The target is an MBL fold metallo-hydrolase from Micromonospora, possibly a single domain of it. Its site consists mostly of loops, bordered by helices and a strand. The binder is a 122-residue nanobody, numbered sequentially along its chain, as is the target.

Target: MRFHHLAGRVWLCPGDPDPEAVQAGVAVVADERGSVMIDAGQSPAHARDIQAALSAAGLPRPRWLVYTHHHWDHVWGACAWPGVEIVGHETAVPLLRAEATRPWSHRYLDEQVRANPRLGPSFRARTRAVHSWEDFAILPPTRAEPMTLEQARSAVEAA

Starting nanobody: QVQLVESGGGVVQAGGSLRLSCAASGSNFKLYIMAWYRQAPGNVRRLVAAIDTETGDTNYEDSVRGRFTISRDNAENTVSLQMNSLKPEDTAIYYCNVLYYDEDERYYRKSWGQGTQVTVSS

Predicted starting complex, target first:
């Protein structure tokens, strides 16, 4: 997994091309003083791999995470980013809070899929992506901005 | 940082009840989720019950649903776990956990209680 320089201060780490992995890419906007991550990775393990790729590319550690979307594969990695302030659209807050008290575990994921097989593709991807639930947490934005998804998407895509 | 004070553990006969309590204290923090976890010997720590301190929404592990009740007292920054109809398989170390926003450092933190032993004898 690698960061590719796209344009100006923007770098992209592509996700897994296998659609069953449900692993979106992430972007960073960086200069010599610091960086802003655009999305957090799908899981703590993915987030740690992204951190290693940042270090390998000589990019600074982020001080902010910006969520472009509230879906799990964009945000579940946030709990593995040390010392970051989380920014996102204000509508993400209640959506992520509703998910945060659920008893996430491999057992719970299996039970949910048995009860509703339509969850299968997403929940199997979650099961593969999350290796340990001990330090797992869903973290809503603490700075809820009326920032448009277009602004965040444009930063990722403009490269 | 947030400190946690736990109380209420002990030894009880099967079918009995216990009430655990956990109070959070500190400065410049905003609580998010308070929870109870438990760890039996040789097992990982597992979530037992959680409550969103602002909305009051709760969730429970299936094995305790209907027997355990998590509740909050926001004025005291306290969460309690009422444990009824206790079984020997409920024997574990119970840990209070808080996920909070540190307003000085401006990021999320966790704090864990020291753990309290609950032993249910048959």
């Amino acid at each position: 997994m690698r960061f590719h320089h796209l344009a100006g201060r923007v770098w992209l780490c592509p996700g897994d091309p296998d659609p069953e992995a449900v692993q979106a890419g992430v972007a960073v906007v960086a200069d010599e003083r610091g960086s802003v991550m655009i999305d957090a990775g799908q899981s703590p393990a993915h987030a740690r791999d992204i951190q290693a790729a940042l270090s390998a590319a000589g990019l600074p550690r982020p001080r902010w995470l910006v969520y472009t979307h509230h879906h799990w594969d964009h945000v579940w990695g946030a709990c593995a980013w040390p010392g970051v302030e989380i920014v996102g659209h204000e509508t993400a807050v209640p959506l992520l809070r509703a998910e945060a008290t659920r008893p996430w575990s491999h057992r719970y994921l299996d039970e949910q899929v048995r009860a509703n097989p339509r969850l299968g593709p997403s929940f199997r991807a979650r099961t593969r992506a999350v290796h340990s639930w001990e330090d797992f947490a869903i973290l809503p934005p603490t700075r809820a901005e009326p920032m448009t998804l277009e602004q965040a998407r444009s930063a990722v895509e403009a490269a | 940082q947030v400190q946690l004070v736990e109380s209420g553990g002990g030894v009880v006969q099967a079918g009995g009840s216990l009430r655990l309590s956990c109070a959070a204290s500190g400065s410049n923090f905003k609580l998010y989720i308070m929870a109870w976890y438990r760890q039996a010997p040789g097992n990982v720590r597992r979530l037992v019950a959680a409550i969103d301190t602002e909305t009051g929404d709760t969730n429970y592990e299936d094995s305790v649903r209907g027997r355990f009740t998590i509740s909050r007292d926001n004025a005291e920054n306290t969460v309690s776990l009422q444990m009824n109809s206790l079984k020997p398989e409920d024997t574990a170390i119970y840990y209070c956990n808080v996920l909070y926003y540190d307003e000085d450092e401006r990021y999320y933190r966790k704090s864990w209680g020291q753990g309290t032993q609950v032993t249910v004898s048959s």

All structures and outcomes here come from prediction, not measurement, and real binding may differ. Each design makes substitutions in the template, the best nanobody so far, and is compared with it.

## Design 1: Y108V

Binder Tyr108, in CDR3, lies against target Ile86, Leu139, Pro140 and Thr142 and hydrogen-bonds to the Pro140 backbone. What does valine do here?

Result: Y108V is computed to be unfavorable. Valine reaches only Leu139, and binder Tyr32 loses its backbone bond to target Ile138. A short side chain probably cannot cover this largely nonpolar patch.

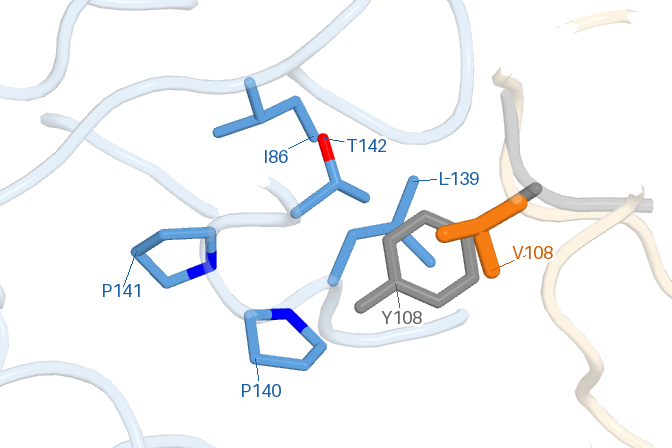
Y108V, with the old side chain gray, the new one orange, and target Ile86, Leu139, Pro140 and Thr142 blue. Each close-up shows one of several predicted models, with close polar atoms joined by dashes; a bond that most other predictions lack is treated as absent in the text.

## Design 2: Y32T/N59A/Y101T

Tyr32 (CDR1) contacts target Arg97, Ala100, Ile138 and Pro140; Asn59 (CDR2) meets target Thr101, Arg102 and Pro103; Tyr101 (CDR3) rests on target Thr142. What if all three shrink?

Result: The design comes out far behind in the prediction, with no reliable placement on the target. Lost packing is plausible, but no single substitution can be blamed.

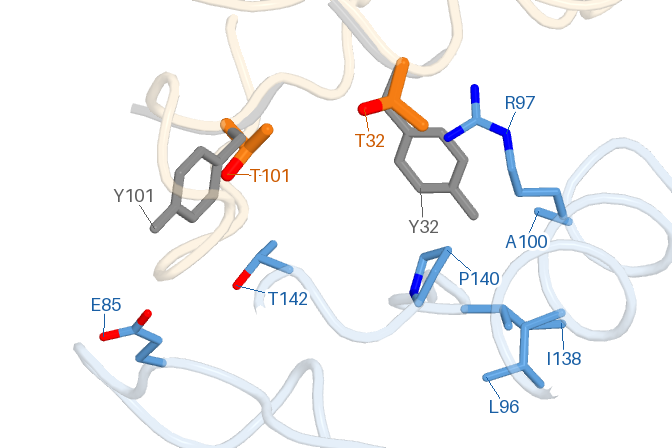
Y32T and Y101T, laid onto the template's pose, near target Arg97, Pro140 and Thr142.

## Design 3: Y108R

How does arginine compare with Tyr108 on the target's patch around Leu139 and Pro140?

Result: It is predicted to destabilize the complex greatly, leaving the binding mode uncertain. Together with valine, this suggests that the patch favors a broad, uncharged ring.

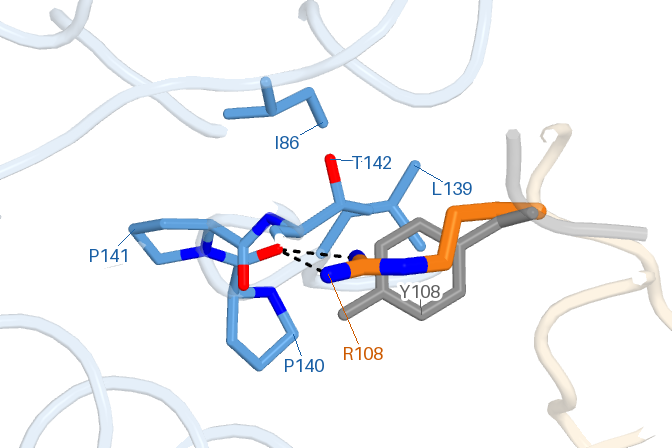
Y108R beside target Ile86, Leu139, Pro140 and Thr142.

## Design 4: K110Y

Lys110, in CDR3, only grazes the target loop from Glu134 to Ala137. What happens with tyrosine?

Result: The substitution is computed to be strongly unfavorable. Tyrosine contacts target Ala137 and hydrogen-bonds to the Phe136 and Ala137 backbone, while binder Arg106 stops packing against target Glu85. Losing a positive charge near acidic Glu134 and Asp135 may outweigh the gains.

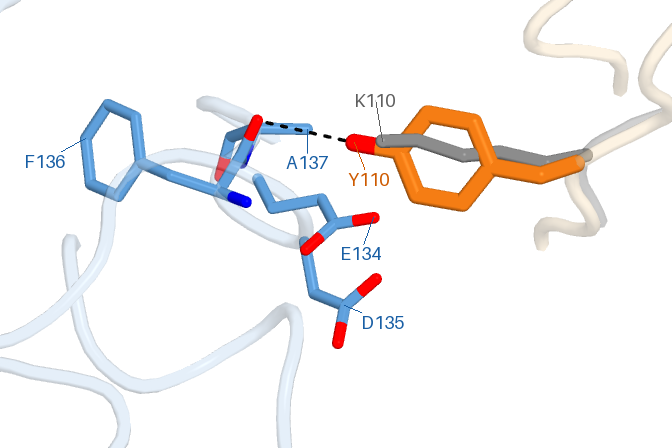
K110Y beside target Glu134, Asp135, Phe136 and Ala137.

## Design 5: A50T

Ala50, in CDR2, sits against target Thr101. What does adding a hydroxyl and a methyl do?

Result: The prediction is about level, so the template stays. Threonine keeps the contact and hydrogen-bonds to the Thr101 backbone, perhaps only replacing a bond to water.

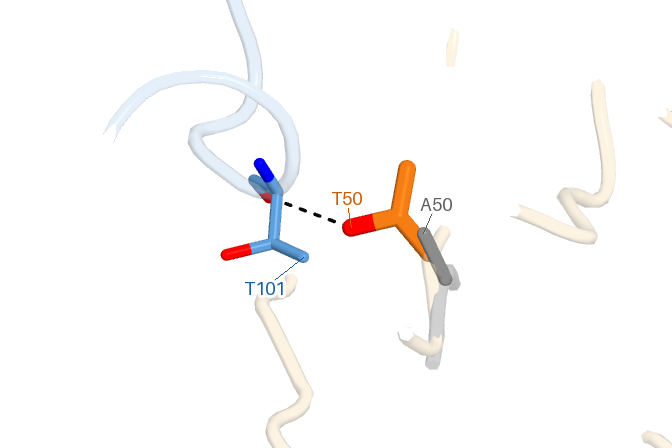
A50T beside target Thr101.

## Design 6: I33W

Ile33, in CDR1, brushes target Ala100 and Thr101. How does the much larger tryptophan fare?

Result: I33W falls far behind in the prediction. The ring lies on Thr101, but binder Tyr32 loses its bond to target Ile138, so the bulk may disturb CDR1.

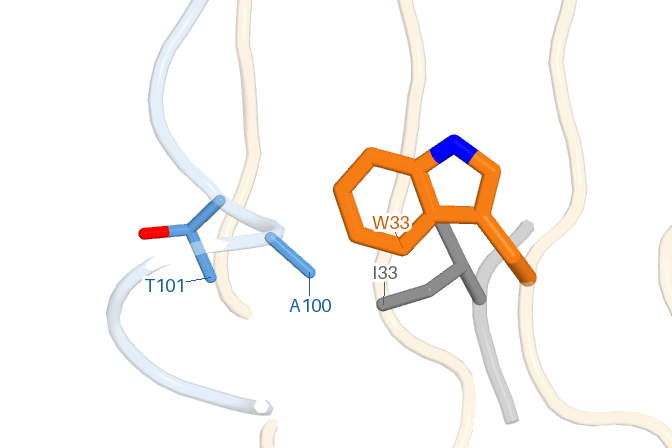
I33W beside target Ala100 and Thr101.

## Design 7: R106K

Arg106, in CDR3, forms a salt bridge with target Glu85 but also lies near the like-charged target Arg143. What changes with lysine?

Result: Predicted stability hardly moves, and arginine stays. Lysine makes only glancing contact with target Val84 and Glu85, suggesting that the bridge contributes little overall.

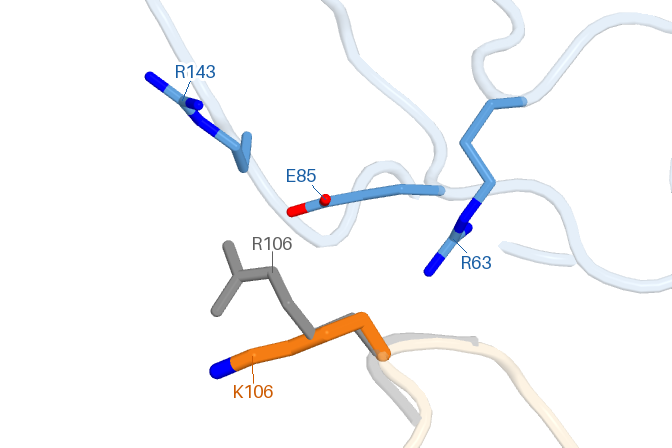
R106K near target Arg63, Glu85 and Arg143.

## Design 8: D57Q

Asp57, in CDR2, scarcely reaches target Thr101. What does the longer, neutral glutamine do?

Result: D57Q is computed to be roughly neutral and is not kept. Glutamine hydrogen-bonds to target Thr101 and the Ala98 backbone, but binder Tyr108 stops packing against target Pro140, which may offset the gain.

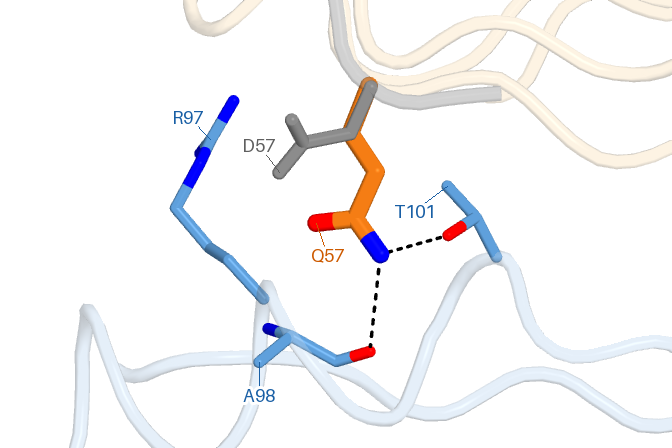
D57Q near target Arg97, Ala98 and Thr101.

## Design 9: Y101D/R106L/Y108M

In CDR3, Tyr101 touches target Thr142, Arg106 pairs with target Glu85, and Tyr108 covers the Leu139 patch. What follows from replacing all three?

Result: Severe destabilization is predicted, and the nanobody has no dependable docked position. Losing Tyr108 fits the earlier results, though the substitutions cannot be separated.

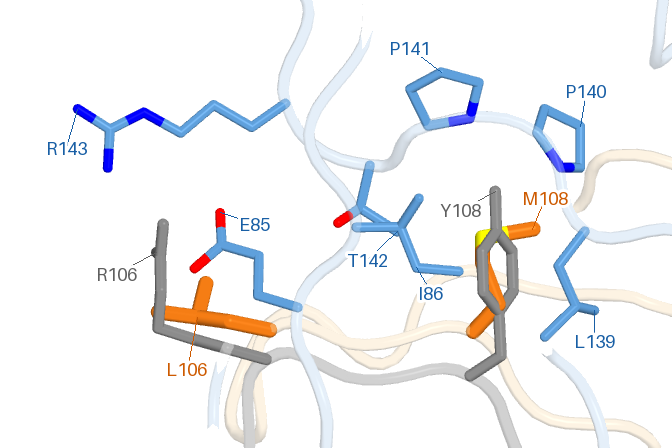
Y108M and R106L near target Glu85, Ile86, Leu139 and Pro140.

## Design 10: I33E

How does a negative charge fare where Ile33 brushes target Ala100 and Thr101?

Result: Glutamate is computed to be highly unfavorable, and the model cannot place the binder with confidence. A carboxylate here would probably shed water without finding a charged partner.

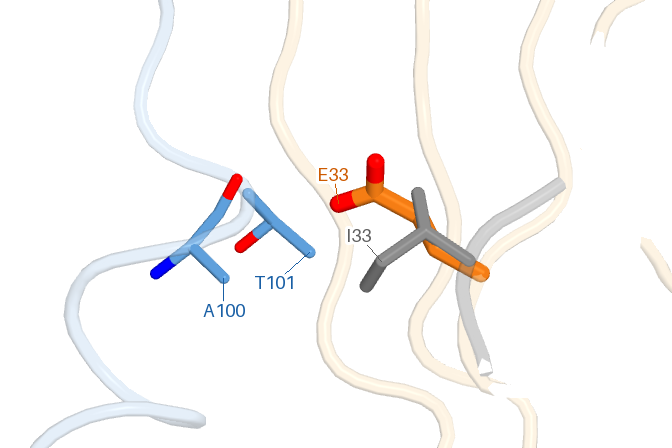
I33E, laid onto the template's pose, beside target Ala100 and Thr101.

## Design 11: Y32F

Tyr32 lies against target Arg97, Ala100 and Pro140 and hydrogen-bonds to the Ile138 backbone. What does removing its hydroxyl do?

Result: Y32F is predicted to stabilize the complex and enters the template. Phenylalanine keeps the packing without the hydrogen bond, while binder Asn59 gains a bond to target Thr101. The ring seems to matter more than the hydroxyl.

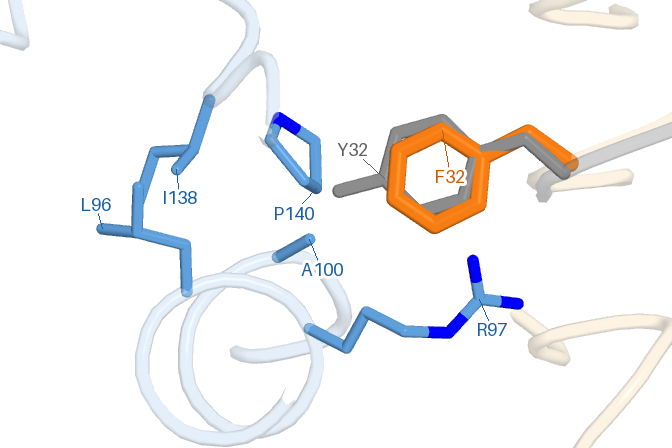
Y32F among target Arg97, Ala100, Ile138 and Pro140.

## Design 12: R106H/Y107S/Y108V

Arg106 pairs with target Glu85, Tyr107 rests on target Gly83, and Tyr108 spans the Leu139 patch. How does this CDR3 stretch fare with smaller residues?

Result: The prediction puts it far behind. Histidine touches Glu85 without a salt bridge, serine stays on Gly83, and valine reaches only Leu139. CDR1 and CDR2 contacts also shift. Y108V, unfavorable alone, probably contributes.

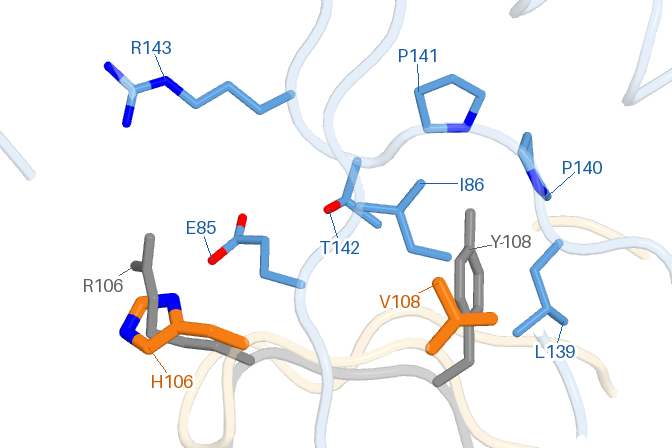
Y108V and R106H near target Glu85, Leu139 and Pro140.

## Design 13: T58S

Thr58, in CDR2, is barely within reach of target Thr101. What does removing a methyl group do?

Result: T58S comes out ahead in the prediction and joins Y32F in the template. Serine is equally peripheral, so the contacts do not explain the gain.

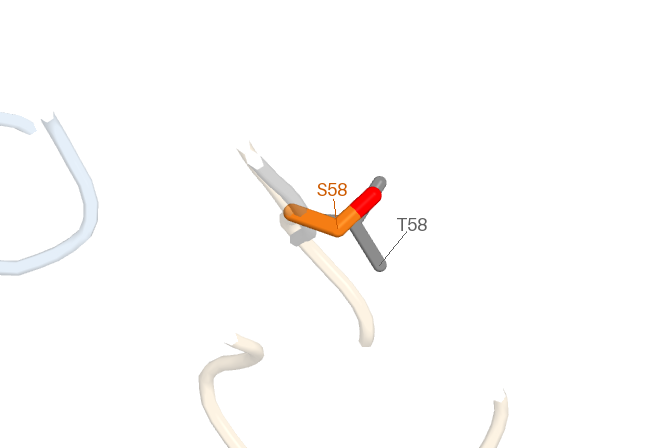
T58S, with no target residue close enough to be drawn.

## Design 14: K110L

In this template, Lys110 hydrogen-bonds to the backbone of target Phe136. What happens with leucine?

Result: A large destabilization is predicted. Leucine loses that bond and lies against target Asp135, although binder Leu99 and Trp112 gain contacts with the same loop. As with tyrosine, the acidic surroundings apparently favor a positive charge.

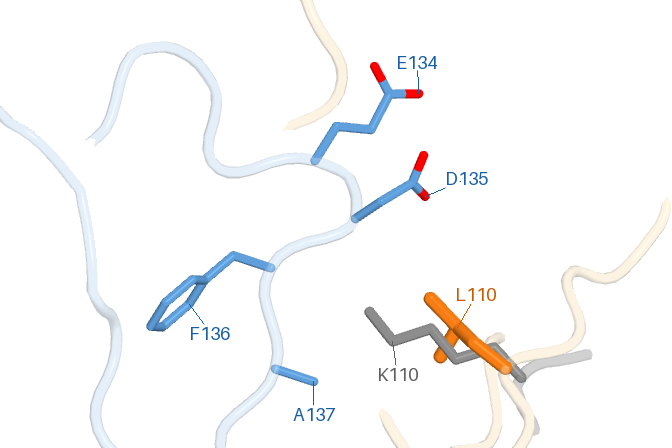
K110L beside target Glu134, Asp135, Phe136 and Ala137.

## Design 15: F32Y/I33L/L99R

Phe32 contacts target Arg97, Ala100 and Pro140, Ile33 now rests on Ala100, and Leu99, in CDR3, touches target Leu139. What do tyrosine, leucine and arginine do together?

Result: The combination is computed to be favorable and becomes the template. Tyr32 regains its bond to Ile138 but leaves Ala100, which Leu33 still touches. Arg99 contacts target Ala137 and hydrogen-bonds to the Asp135 backbone, while binder Lys110 trades its Phe136 bond for a salt bridge with Asp135. Added positive charge may suit this loop, but no substitution can be credited alone.

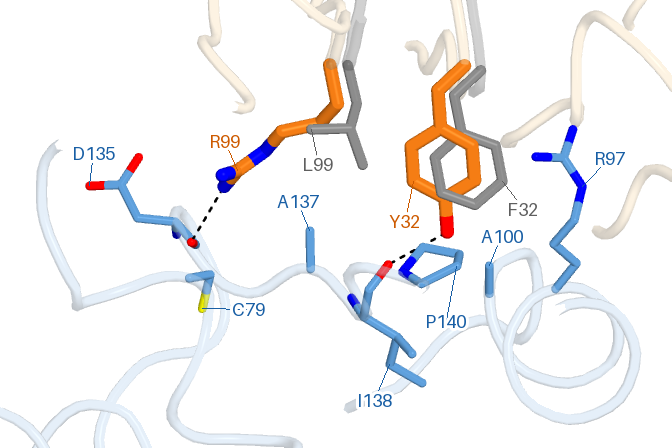
F32Y and L99R near target Arg97, Asp135, Ala137 and Ile138.

## Design 16: Y107H

Tyr107 lies on target Gly83 and Val84. How does histidine compare?

Result: The two finish about even in the prediction, and tyrosine stays. Histidine keeps both contacts, and binder Tyr101 gains a hydrogen bond to target Glu85. Either ring seems adequate here.

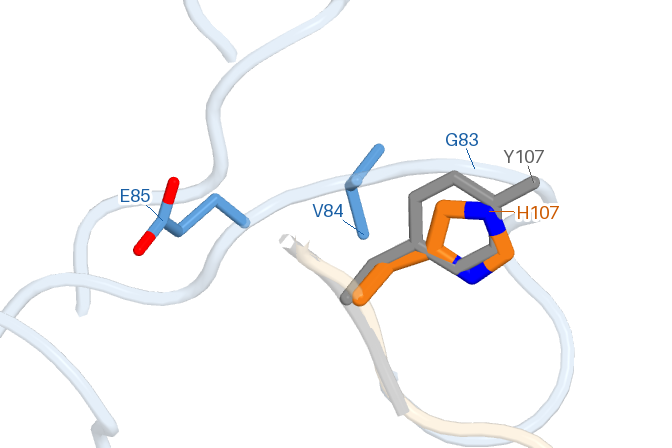
Y107H beside target Gly83, Val84 and Glu85.

## The final design

Design 15 is the best overall. It carries I33L/T58S/L99R, with position 32 back to tyrosine, and comes out far ahead of the start, with a confidently predicted interface.

Final nanobody: QVQLVESGGGVVQAGGSLRLSCAASGSNFKLYLMAWYRQAPGNVRRLVAAIDTETGDSNYEDSVRGRFTISRDNAENTVSLQMNSLKPEDTAIYYCNVRYYDEDERYYRKSWGQGTQVTVSS

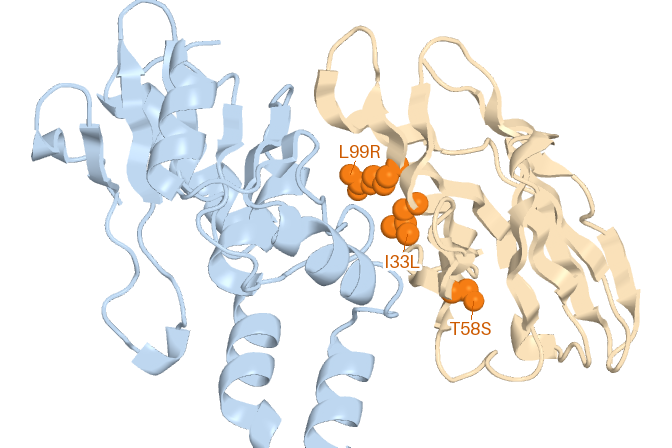
The final complex, with the target pale blue, the binder pale orange, and side chains that differ from the start as orange spheres.

## What this target wants

The predictions favor aromatic rings at two binder positions: tyrosine at 108, over target Ile86, Leu139, Pro140 and Thr142, and tyrosine or phenylalanine at 32, against target Arg97 and Pro140. Position 33 suits a medium aliphatic residue beside target Ala100. The target's acidic loop around Asp135 favors Lys110 and accommodates Arg99.

In the final model, binder Asp52 and Glu54 also pair with target Arg97, and framework Arg45 and Glu61 with target Glu134 and Arg107, though none of these binder positions was varied. Serine is favored at 58 for unclear reasons, while 50, 57, 106 and 107 tolerate the single substitutions tried.

The predictions argue against replacing Tyr108, putting bulk or negative charge at 33, and removing the charge at 110. Extra hydrogen bonds alone do not reliably improve predicted binding.